# An antibody Fv against Salmonella single-stranded DNA-binding protein

The target, single-stranded DNA-binding protein from Salmonella enterica: MKRMAAQITAYGLLVEEPQTKTARNGAKMAVSRLAVYLPCDSSRNGQTTLWLSLVAFGEQADTLTGHRKGDVIIVSGGMRSARRRGKNGKVIRGYQVSADIIEPYRATGTQEATAQA

The starting Fv: VH: QVQLVQSGAEVKKPGSSVKVSCKASGYTPTINSFSWVRQAPGQGLEYLGYIFPQWGVTNYNEKFKGRVTITADKSTSTAYMELSSLRSEDTAVYYCARYDYGSSSPTTSVVWGQGTMVTVSS VL: DVVMTQSPLSLPVTLGQPASISCRSSQSLLHSKRGTLLNWFQQRPGQSPRRLIYKLSNRDSGVPDRFSGSGSGTDFTLKISRVEAEDVGVYYCMQDLKYPPTFGQGTKLEIK

A model of the two together, with the target as the first chain:
């Protein structure tokens, strides 16, 4: 049975060291957390943060665990609602992304502005 | 073009603290981080830690954990490094470096501040 | 921490001649998806460090093409094809695979 799911592609900061885990069926998995900058006209400083829990399986788990806290990466995958316990014990709704694609982020260099890209 | 200007030289007594500032000027519309590196006289370079100001996310070299605190003020584009419980071996030039993570590009640009001499002596 | 070891620590060179600086890491800096995370920095007398090479062999913007980086997972070389007077300074390799980043001891390049 095919399920409909939100898909997201975003770049952001890994805020936690990726951790290797084993799924219930024994498959290799890894987890981390991504902070995504979002422009937001209605917010105080024109931006807000989208916090994403990342999960990756198999080959993508190896890719994720090759990164470290502080890396800026691009992720793509299915997004779903997830619940977690906040600092004060209250249940907080969040989002989890099953990362199908994980790429290192590449930034604009100090190249001359007039050059053809 | 981003330029980094650090606060002036400081002379401190052992056991005190120092707070060095690093102000970025120029346009900075992208994800960025400030890293702190020091260089004792006649010695090599040593990494202290970083901050991503947009989120306040930091990481510290374990060697300095408990003594170093890195903060930032987004409204003034300024990063700060505070080192406490100073010892004579903390005498060094302290540099900030700013990494700029623009959109979809093959490279990350890096700019360095001019350095701040911190002298710890009785 | 990953230990970075440079040789030589002092490198006198005649103007116009090539120079070669070696760097060795205590563990592989090769990552299957991120490449080889070895950087080279130059510090001219009285100046702040400047990045020359990132990810093993990529020249930073504004770095002359006489500078080149190469290597394997643990053995790295910075080459200057023709040394110029402005190349005087200290050169550092740096690994950025494992936190914290760590630097080699530096190689002082001088014109003899």
């Amino acid at each position: 049975m095919k399920r409909m799911a939100a898909q997201i592609t975003a770049y952001g900061l890994l805020v936690e060291e990726p951790q290797t885990k084993t799924a219930r069926n024994g498959a290799k998995m890894a987890v981390s957390r991504l902070a995504v900058y979002l422009p937001c006209d209605s917010s105080r400083n024109g931006q807000t943060t989208l916090w994403l829990s990342l999960v990756a399986f198999g080959e993508q788990a190896d890719t994720l665990t090759g990164h470290r806290k502080g890396d800026v990466i691009i992720v793509s995958g299915g997004m779903r609602s997830a619940r977690r316990r906040g600092k004060n014990g209250k249940v907080i709704r969040g989002y989890q992304v099953s990362a199908d694609i994980i790429e290192p982020y590449r930034a604009t260099g100090t190249q001359e502005a007039t050059a053809q890209a | 073009q981003v330029q980094l200007v650090q606060s002036g030289a400081e002379v401190k007594k052992p056991g005190s603290s120092v707070k060095v500032s690093c102000k970025a000027s120029g346009y900075t519309p992208t994800i960025n981080s400030f890293s702190w590196v020091r260089q004792a006289p006649g010695q090599g370079l040593e990494y202290l830690g970083y901050i991503f100001p947009q989120w306040g996310v930091t990481n510290y070299n374990e060697k300095f954990k408990g003594r170093v605190t890195i903060t930032a003020d987004k409204s003034t584009s300024t990063a700060y490094m505070e080192l406490s419980s100073l010892r004579s071996e903390d005498t060094a030039v302290y540099y900030c470096a700013r990494y700029d993570y623009g959109s979809s590009s093959p490279t990350t640009s890096v700019v360095w501040g001019q350095g701040t001499m911190v002298t710890v002596s009785s | 921490d990953v230990v970075m070891t440079q040789s030589p620590l002092s490198l006198p060179v005649t103007l116009g001649q090539p120079a070669s600086i070696s760097c060795r890491s205590s563990q592989s800096l090769l990552h299957s998806k991120r490449g080889t995370l070895l950087n080279w920095f130059q510090q001219r007398p009285g100046q702040s460090p400047r990045r020359l090479i990132y990810k093993l062999s990529n020249r930073d913007s504004g770095v002359p093409d006489r500078f080149s980086g190469s290597g394997s997972g643990t053995d790295f070389t910075l080459k200057i094809s023709r040394v110029e007077a402005e190349d005087v300074g200290v050169y550092y390799c740096m690994q950025d695979l494992k936190y914290p980043p760590t630097f080699g001891q530096g190689t002082k390049l001088e014109i003899k």

The heavy chain covers a largely nonpolar patch on the target's strands, including Y11, L13, Y37 and V72. The light chain meets a more polar stretch around target H67, R68 and D71.

All structures and binding outcomes here are computed predictions, not assay results. Binder residues are labelled heavy or light and numbered sequentially along each chain. Each step edits the reference, meaning the best design so far, initially the starting Fv.

## Step 1

Q: What does heavy W55→Y do to affinity?

A: It sharply reduces predicted affinity. In CDR-H2, the tryptophan lies against target L13, A35, Y37 and T49 and hydrogen-bonds to T49. The variant has no reliable pose; tyrosine's smaller ring probably cannot cover the same patch.

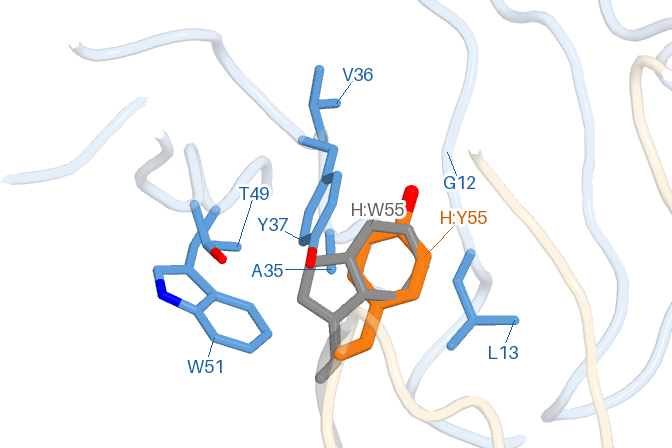
Heavy W55→Y near target L13, A35, Y37 and T49, with the old side chain gray, the new one orange and target residues blue. The close-ups each come from a single predicted structure, whose polar contacts are dashed; some don't hold up in repeat predictions, and the text doesn't count them.

## Step 2

Q: Does light S61→L raise, lower or preserve binding?

A: It roughly preserves predicted binding, and the reference stays. Neither side chain at this CDR-L2 position holds a steady target contact. The pose shifts and light Y99 leaves target R68, at no evident cost.

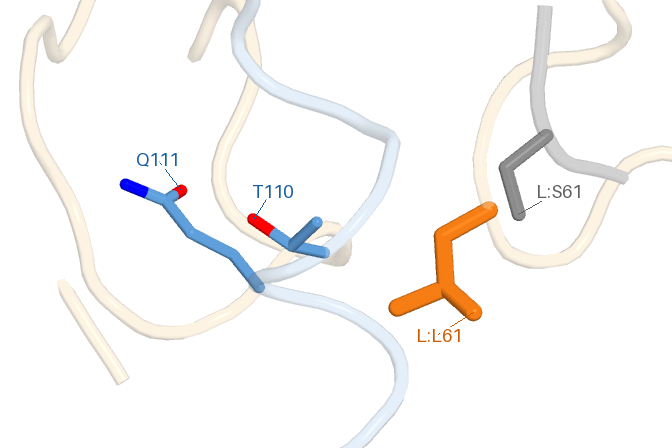
Light S61→L with target T110 and Q111.

## Step 3

Q: Is heavy Y101→K helpful, harmful or neutral?

A: Very harmful to modelled binding. This CDR-H3 tyrosine rests on target V72, and with lysine the Fv cannot be placed confidently. A flexible, charged side chain is probably a poor partner for valine.

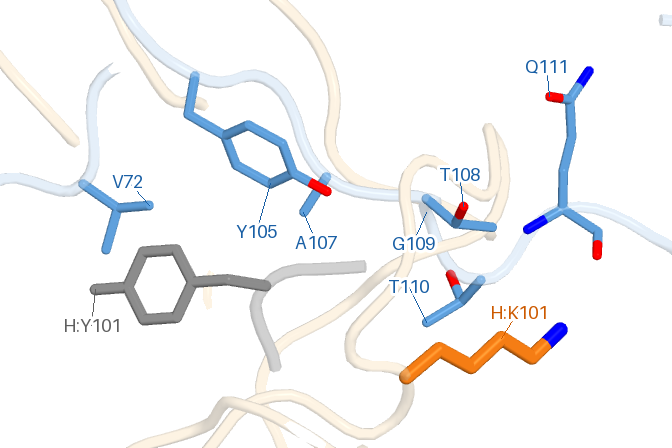
Heavy Y101→K laid onto the reference pose, with target V72 and Y105.

## Step 4

Q: How does heavy F52→Y + heavy Y101→K affect affinity?

A: Predicted affinity falls steeply, and no clear pose emerges. Heavy F52, in CDR-H2, ordinarily touches target L13, G70 and V72. The lysine edit is very damaging alone, so the effect of the added hydroxyl remains unknown.

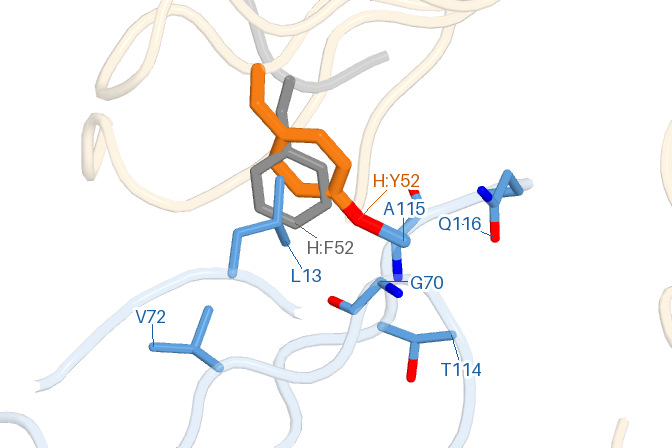
Heavy F52→Y with target L13, G70 and V72.

## Step 5

Q: Is binding raised, lowered or preserved by heavy F52→V + light R34→W?

A: Greatly lowered in the prediction, with no dependable pose. Valine removes the ring over target L13. In CDR-L1, tryptophan replaces an arginine that leans on target H67 and forms a salt bridge with D71. Either loss could be responsible.

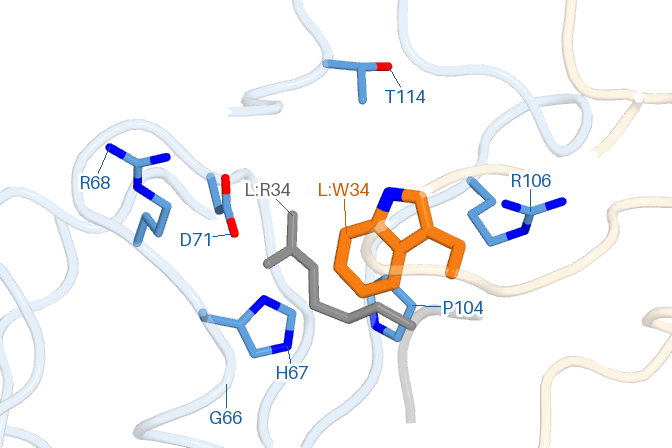
Light R34→W with target H67, R68 and D71.

## Step 6

Q: Does heavy F52→I + light P101→Y help, hurt or do neither?

A: It badly hurts predicted binding and leaves the pose uncertain. Isoleucine is hydrophobic but lacks phenylalanine's flat face. Light P101 only grazes target R68, though its rigidity may shape CDR-L3. The two effects cannot be separated.

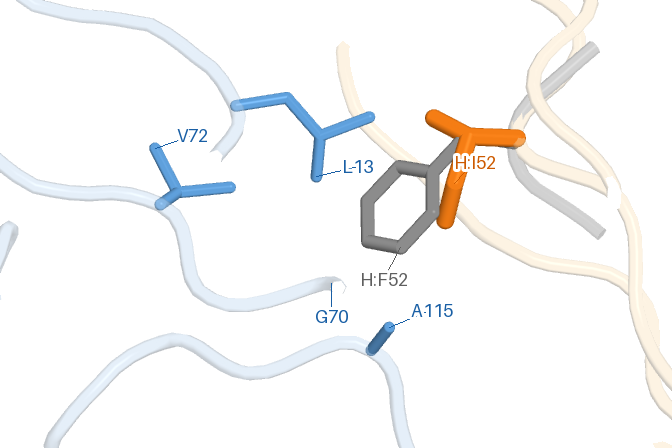
Heavy F52→I with target L13, G70 and V72.

## Step 7

Q: What happens to affinity with heavy S105→A?

A: Computed affinity is about the same, so the edit is not kept. The CDR-H3 serine brushes target R106 and T108; alanine, in a shifted pose, brushes A107. The hydroxyl appears dispensable.

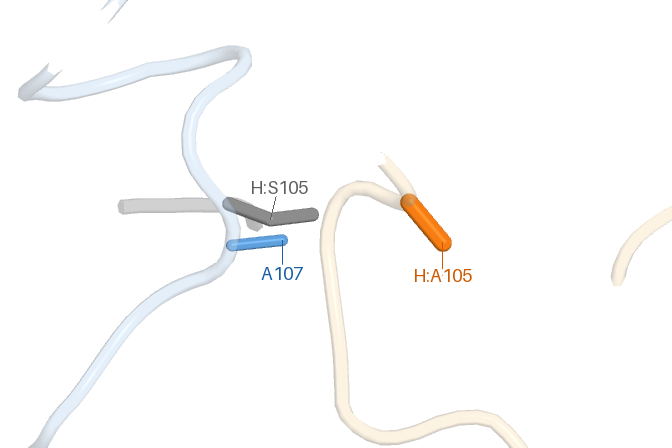
Heavy S105→A with target A107, the old binder laid onto the new pose.

## Step 8

Q: Does heavy Y50→L raise, lower or preserve binding?

A: It lowers predicted binding. This CDR-H2 tyrosine hydrogen-bonds to the backbone of target K69 and sits against G70. Leucine's side chain cannot make that bond, a plausible cause, although the variant gives no trustworthy pose to inspect.

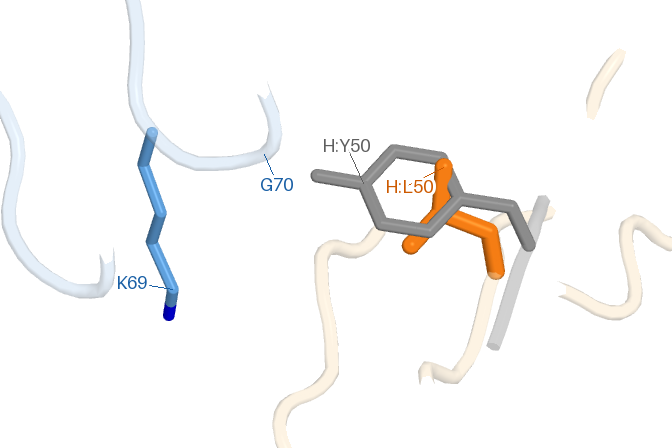
Heavy Y50→L with target K69 and G70.

## Step 9

Q: Is heavy T108→F + light K33→E helpful, harmful or neutral?

A: Harmful to predicted binding, with the pose unresolved. Heavy T108 in CDR-H3 has no lasting target contact, while light K33 in CDR-L1 touches target T63. The added bulk, the reversed charge or both may be at fault.

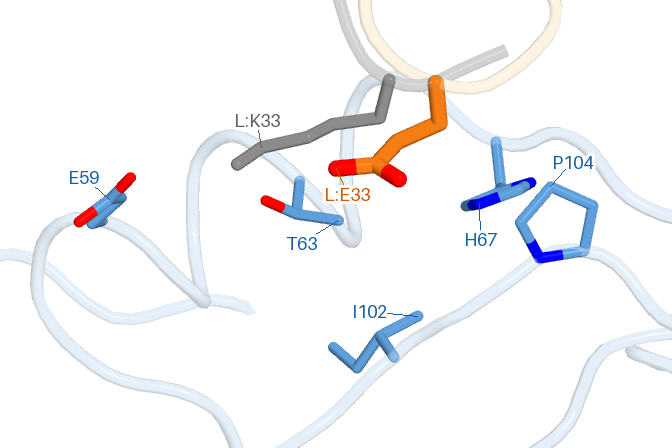
Light K33→E with target E59, T63 and P104.

## Step 10

Q: What does light R34→E + light Y99→L do to affinity?

A: It greatly reduces expected affinity, and no pose is convincing. Glutamate would put a negative charge beside target D71, where the salt bridge is. Leucine also removes the CDR-L3 ring lying against target R68, so the charge reversal cannot be singled out.

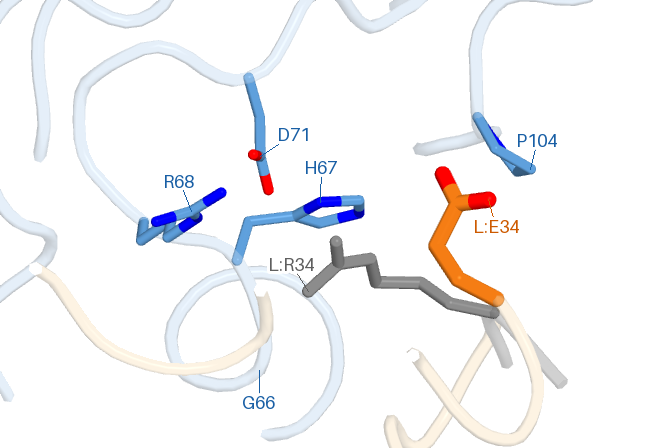
Light R34→E with target H67, R68 and D71.

## Step 11

Q: Is binding raised, lowered or preserved by heavy G102→V + heavy T108→A?

A: Predicted binding is lowered. The glycine's backbone hydrogen-bonds to target Y105, whereas valine merely skims target T108. Heavy position 108 has no steady contact before or after.

As the pose shifts, heavy I31 gains target Y105, heavy Q54 trades its hydrogen bond to target Q47 for a backbone one, and heavy W55 gains target G12 but loses both packing and hydrogen bonding with T49. CDR-H3 may need glycine's flexibility, though neither edit is tested alone.

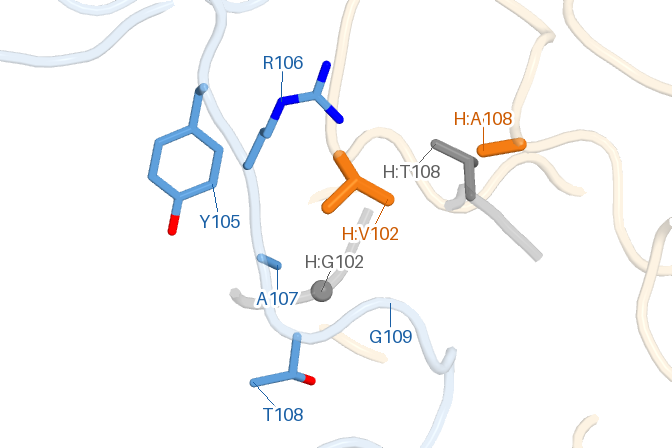
Heavy G102→V + heavy T108→A with target Y105 through G109, the old binder laid onto the new pose.

## Step 12

Q: Does heavy S105→Y help, hurt or do neither?

A: It severely hurts modelled binding, leaving no settled pose. Serine makes only glancing contact with target R106 and T108, and alanine is tolerated, so the likely trouble is fitting a large ring into this part of CDR-H3.

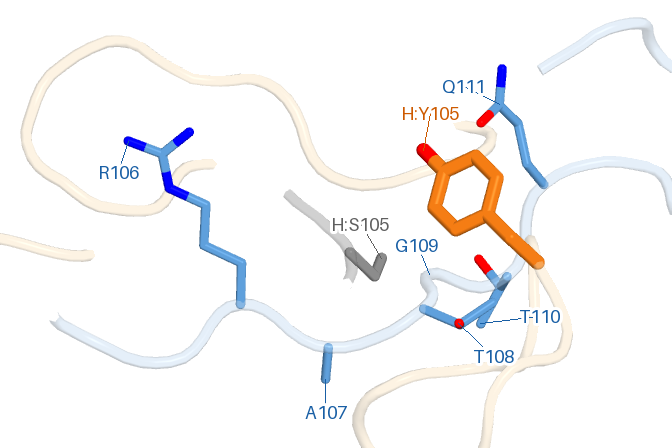
Heavy S105→Y laid onto the reference pose, with target R106 through Q111.

## Step 13

Q: How does heavy I31→W + heavy T107→L affect affinity?

A: Predicted affinity drops sharply. Heavy I31 in CDR-H1 nestles against target Y11 and V72, while heavy T107 in CDR-H3 just reaches target R106 and T108. Tryptophan may crowd the patch, but with paired edits and no reliable pose, that is tentative.

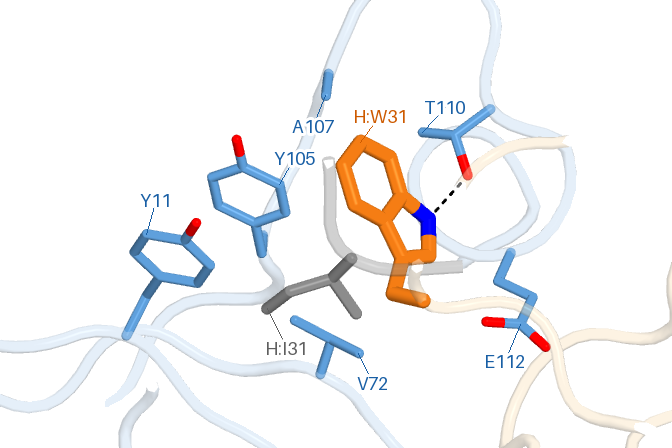
Heavy I31→W with target Y11, V72 and Y105.

## Step 14

Q: Does heavy I31→H raise, lower or preserve binding?

A: It strongly lowers computed binding, and the Fv's placement is uncertain. Histidine puts a polar ring where isoleucine meets target Y11 and V72. Together with the tryptophan variant, this suggests a preference for a compact aliphatic side chain.

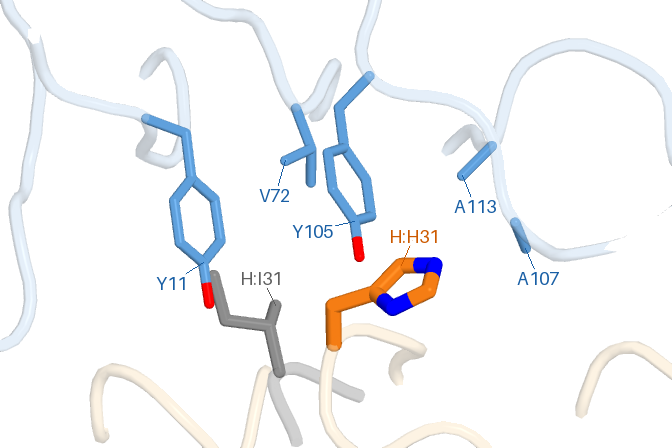
Heavy I31→H with target Y11, V72 and Y105.

## Step 15

Q: Is light Y54→E helpful, harmful or neutral?

A: Helpful to predicted binding, and this variant becomes the reference. Neither tyrosine nor glutamate at this framework position touches the target consistently. The pose shifts, but the contacts do not explain the gain.

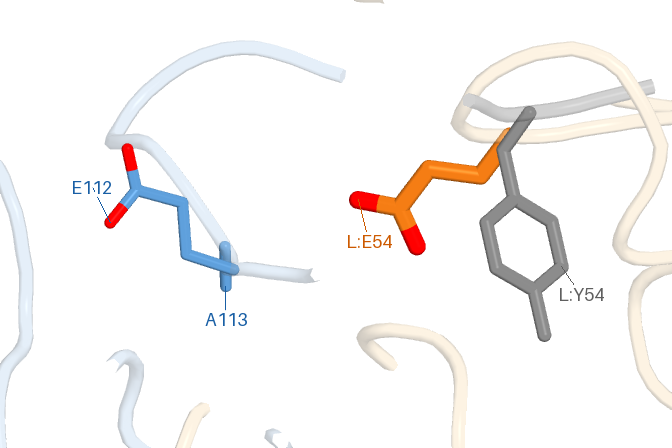
Light Y54→E with target E112 and A113.

## Step 16

Q: What does adding heavy S35→N + light R34→K do to affinity?

A: It raises predicted affinity, and both edits join light Y54→E in the reference. Heavy position 35, in CDR-H1, has no stable target contact either way. Light K34 keeps arginine's contact with target H67 and its salt bridge to D71, remains near the like-charged R68, and also reaches P104.

The pose moves: light K33 also meets target P104, heavy Y101 gains a backbone hydrogen bond to target Y105, and light H31 loses its packing against target G66. The slimmer lysine may fit better while supplying the same charge, but the asparagine could also be responsible.

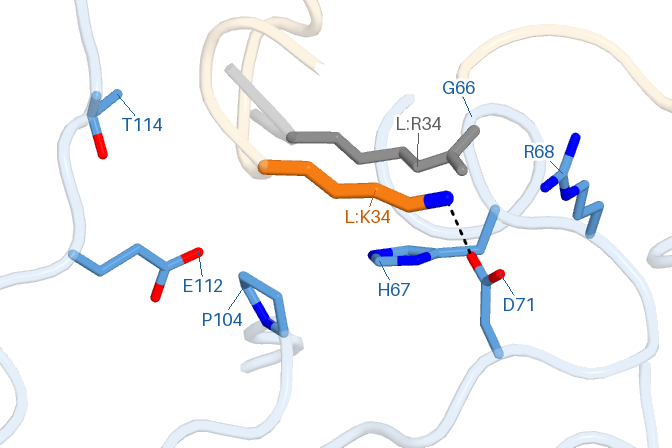
Light R34→K with target H67, R68, D71 and P104.

## The resulting design

The best design overall: VH: QVQLVQSGAEVKKPGSSVKVSCKASGYTPTINSFNWVRQAPGQGLEYLGYIFPQWGVTNYNEKFKGRVTITADKSTSTAYMELSSLRSEDTAVYYCARYDYGSSSPTTSVVWGQGTMVTVSS VL: DVVMTQSPLSLPVTLGQPASISCRSSQSLLHSKKGTLLNWFQQRPGQSPRRLIEKLSNRDSGVPDRFSGSGSGTDFTLKISRVEAEDVGVYYCMQDLKYPPTFGQGTKLEIK

It carries heavy S35→N + light R34→K + light Y54→E. Its predicted binding is far better than the starting Fv's, and its interface is modelled with confidence.

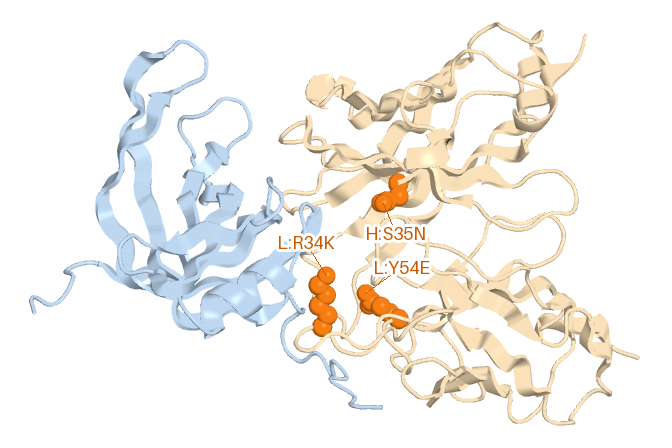
The final complex, with the target pale blue, the binder pale orange and side chains that differ from the start as orange spheres.

## What the target wants

On the strands, the predictions favor nonpolar and aromatic cover: heavy I31 against target Y11 and V72, heavy W55 across target L13, A35, Y37 and T49, and heavy Y101 against target V72 and Y105. Heavy Y50 adds a hydrogen bond to the backbone of target K69. Heavy F52 and G102 also seem worth keeping, though they are changed only in paired edits.

On the polar side, the favored design pairs charges, light K34 with target D71 and light D96 with target R68, while light Y99 lies against that arginine. Glutamate is favored at light position 54, for reasons that remain unclear.

The predictions disfavor a smaller ring at heavy 55, lysine at heavy 101, leucine at heavy 50, and rings at heavy 31 or 105. Less certainly, they also argue against giving up the positive charges at light 33 and 34.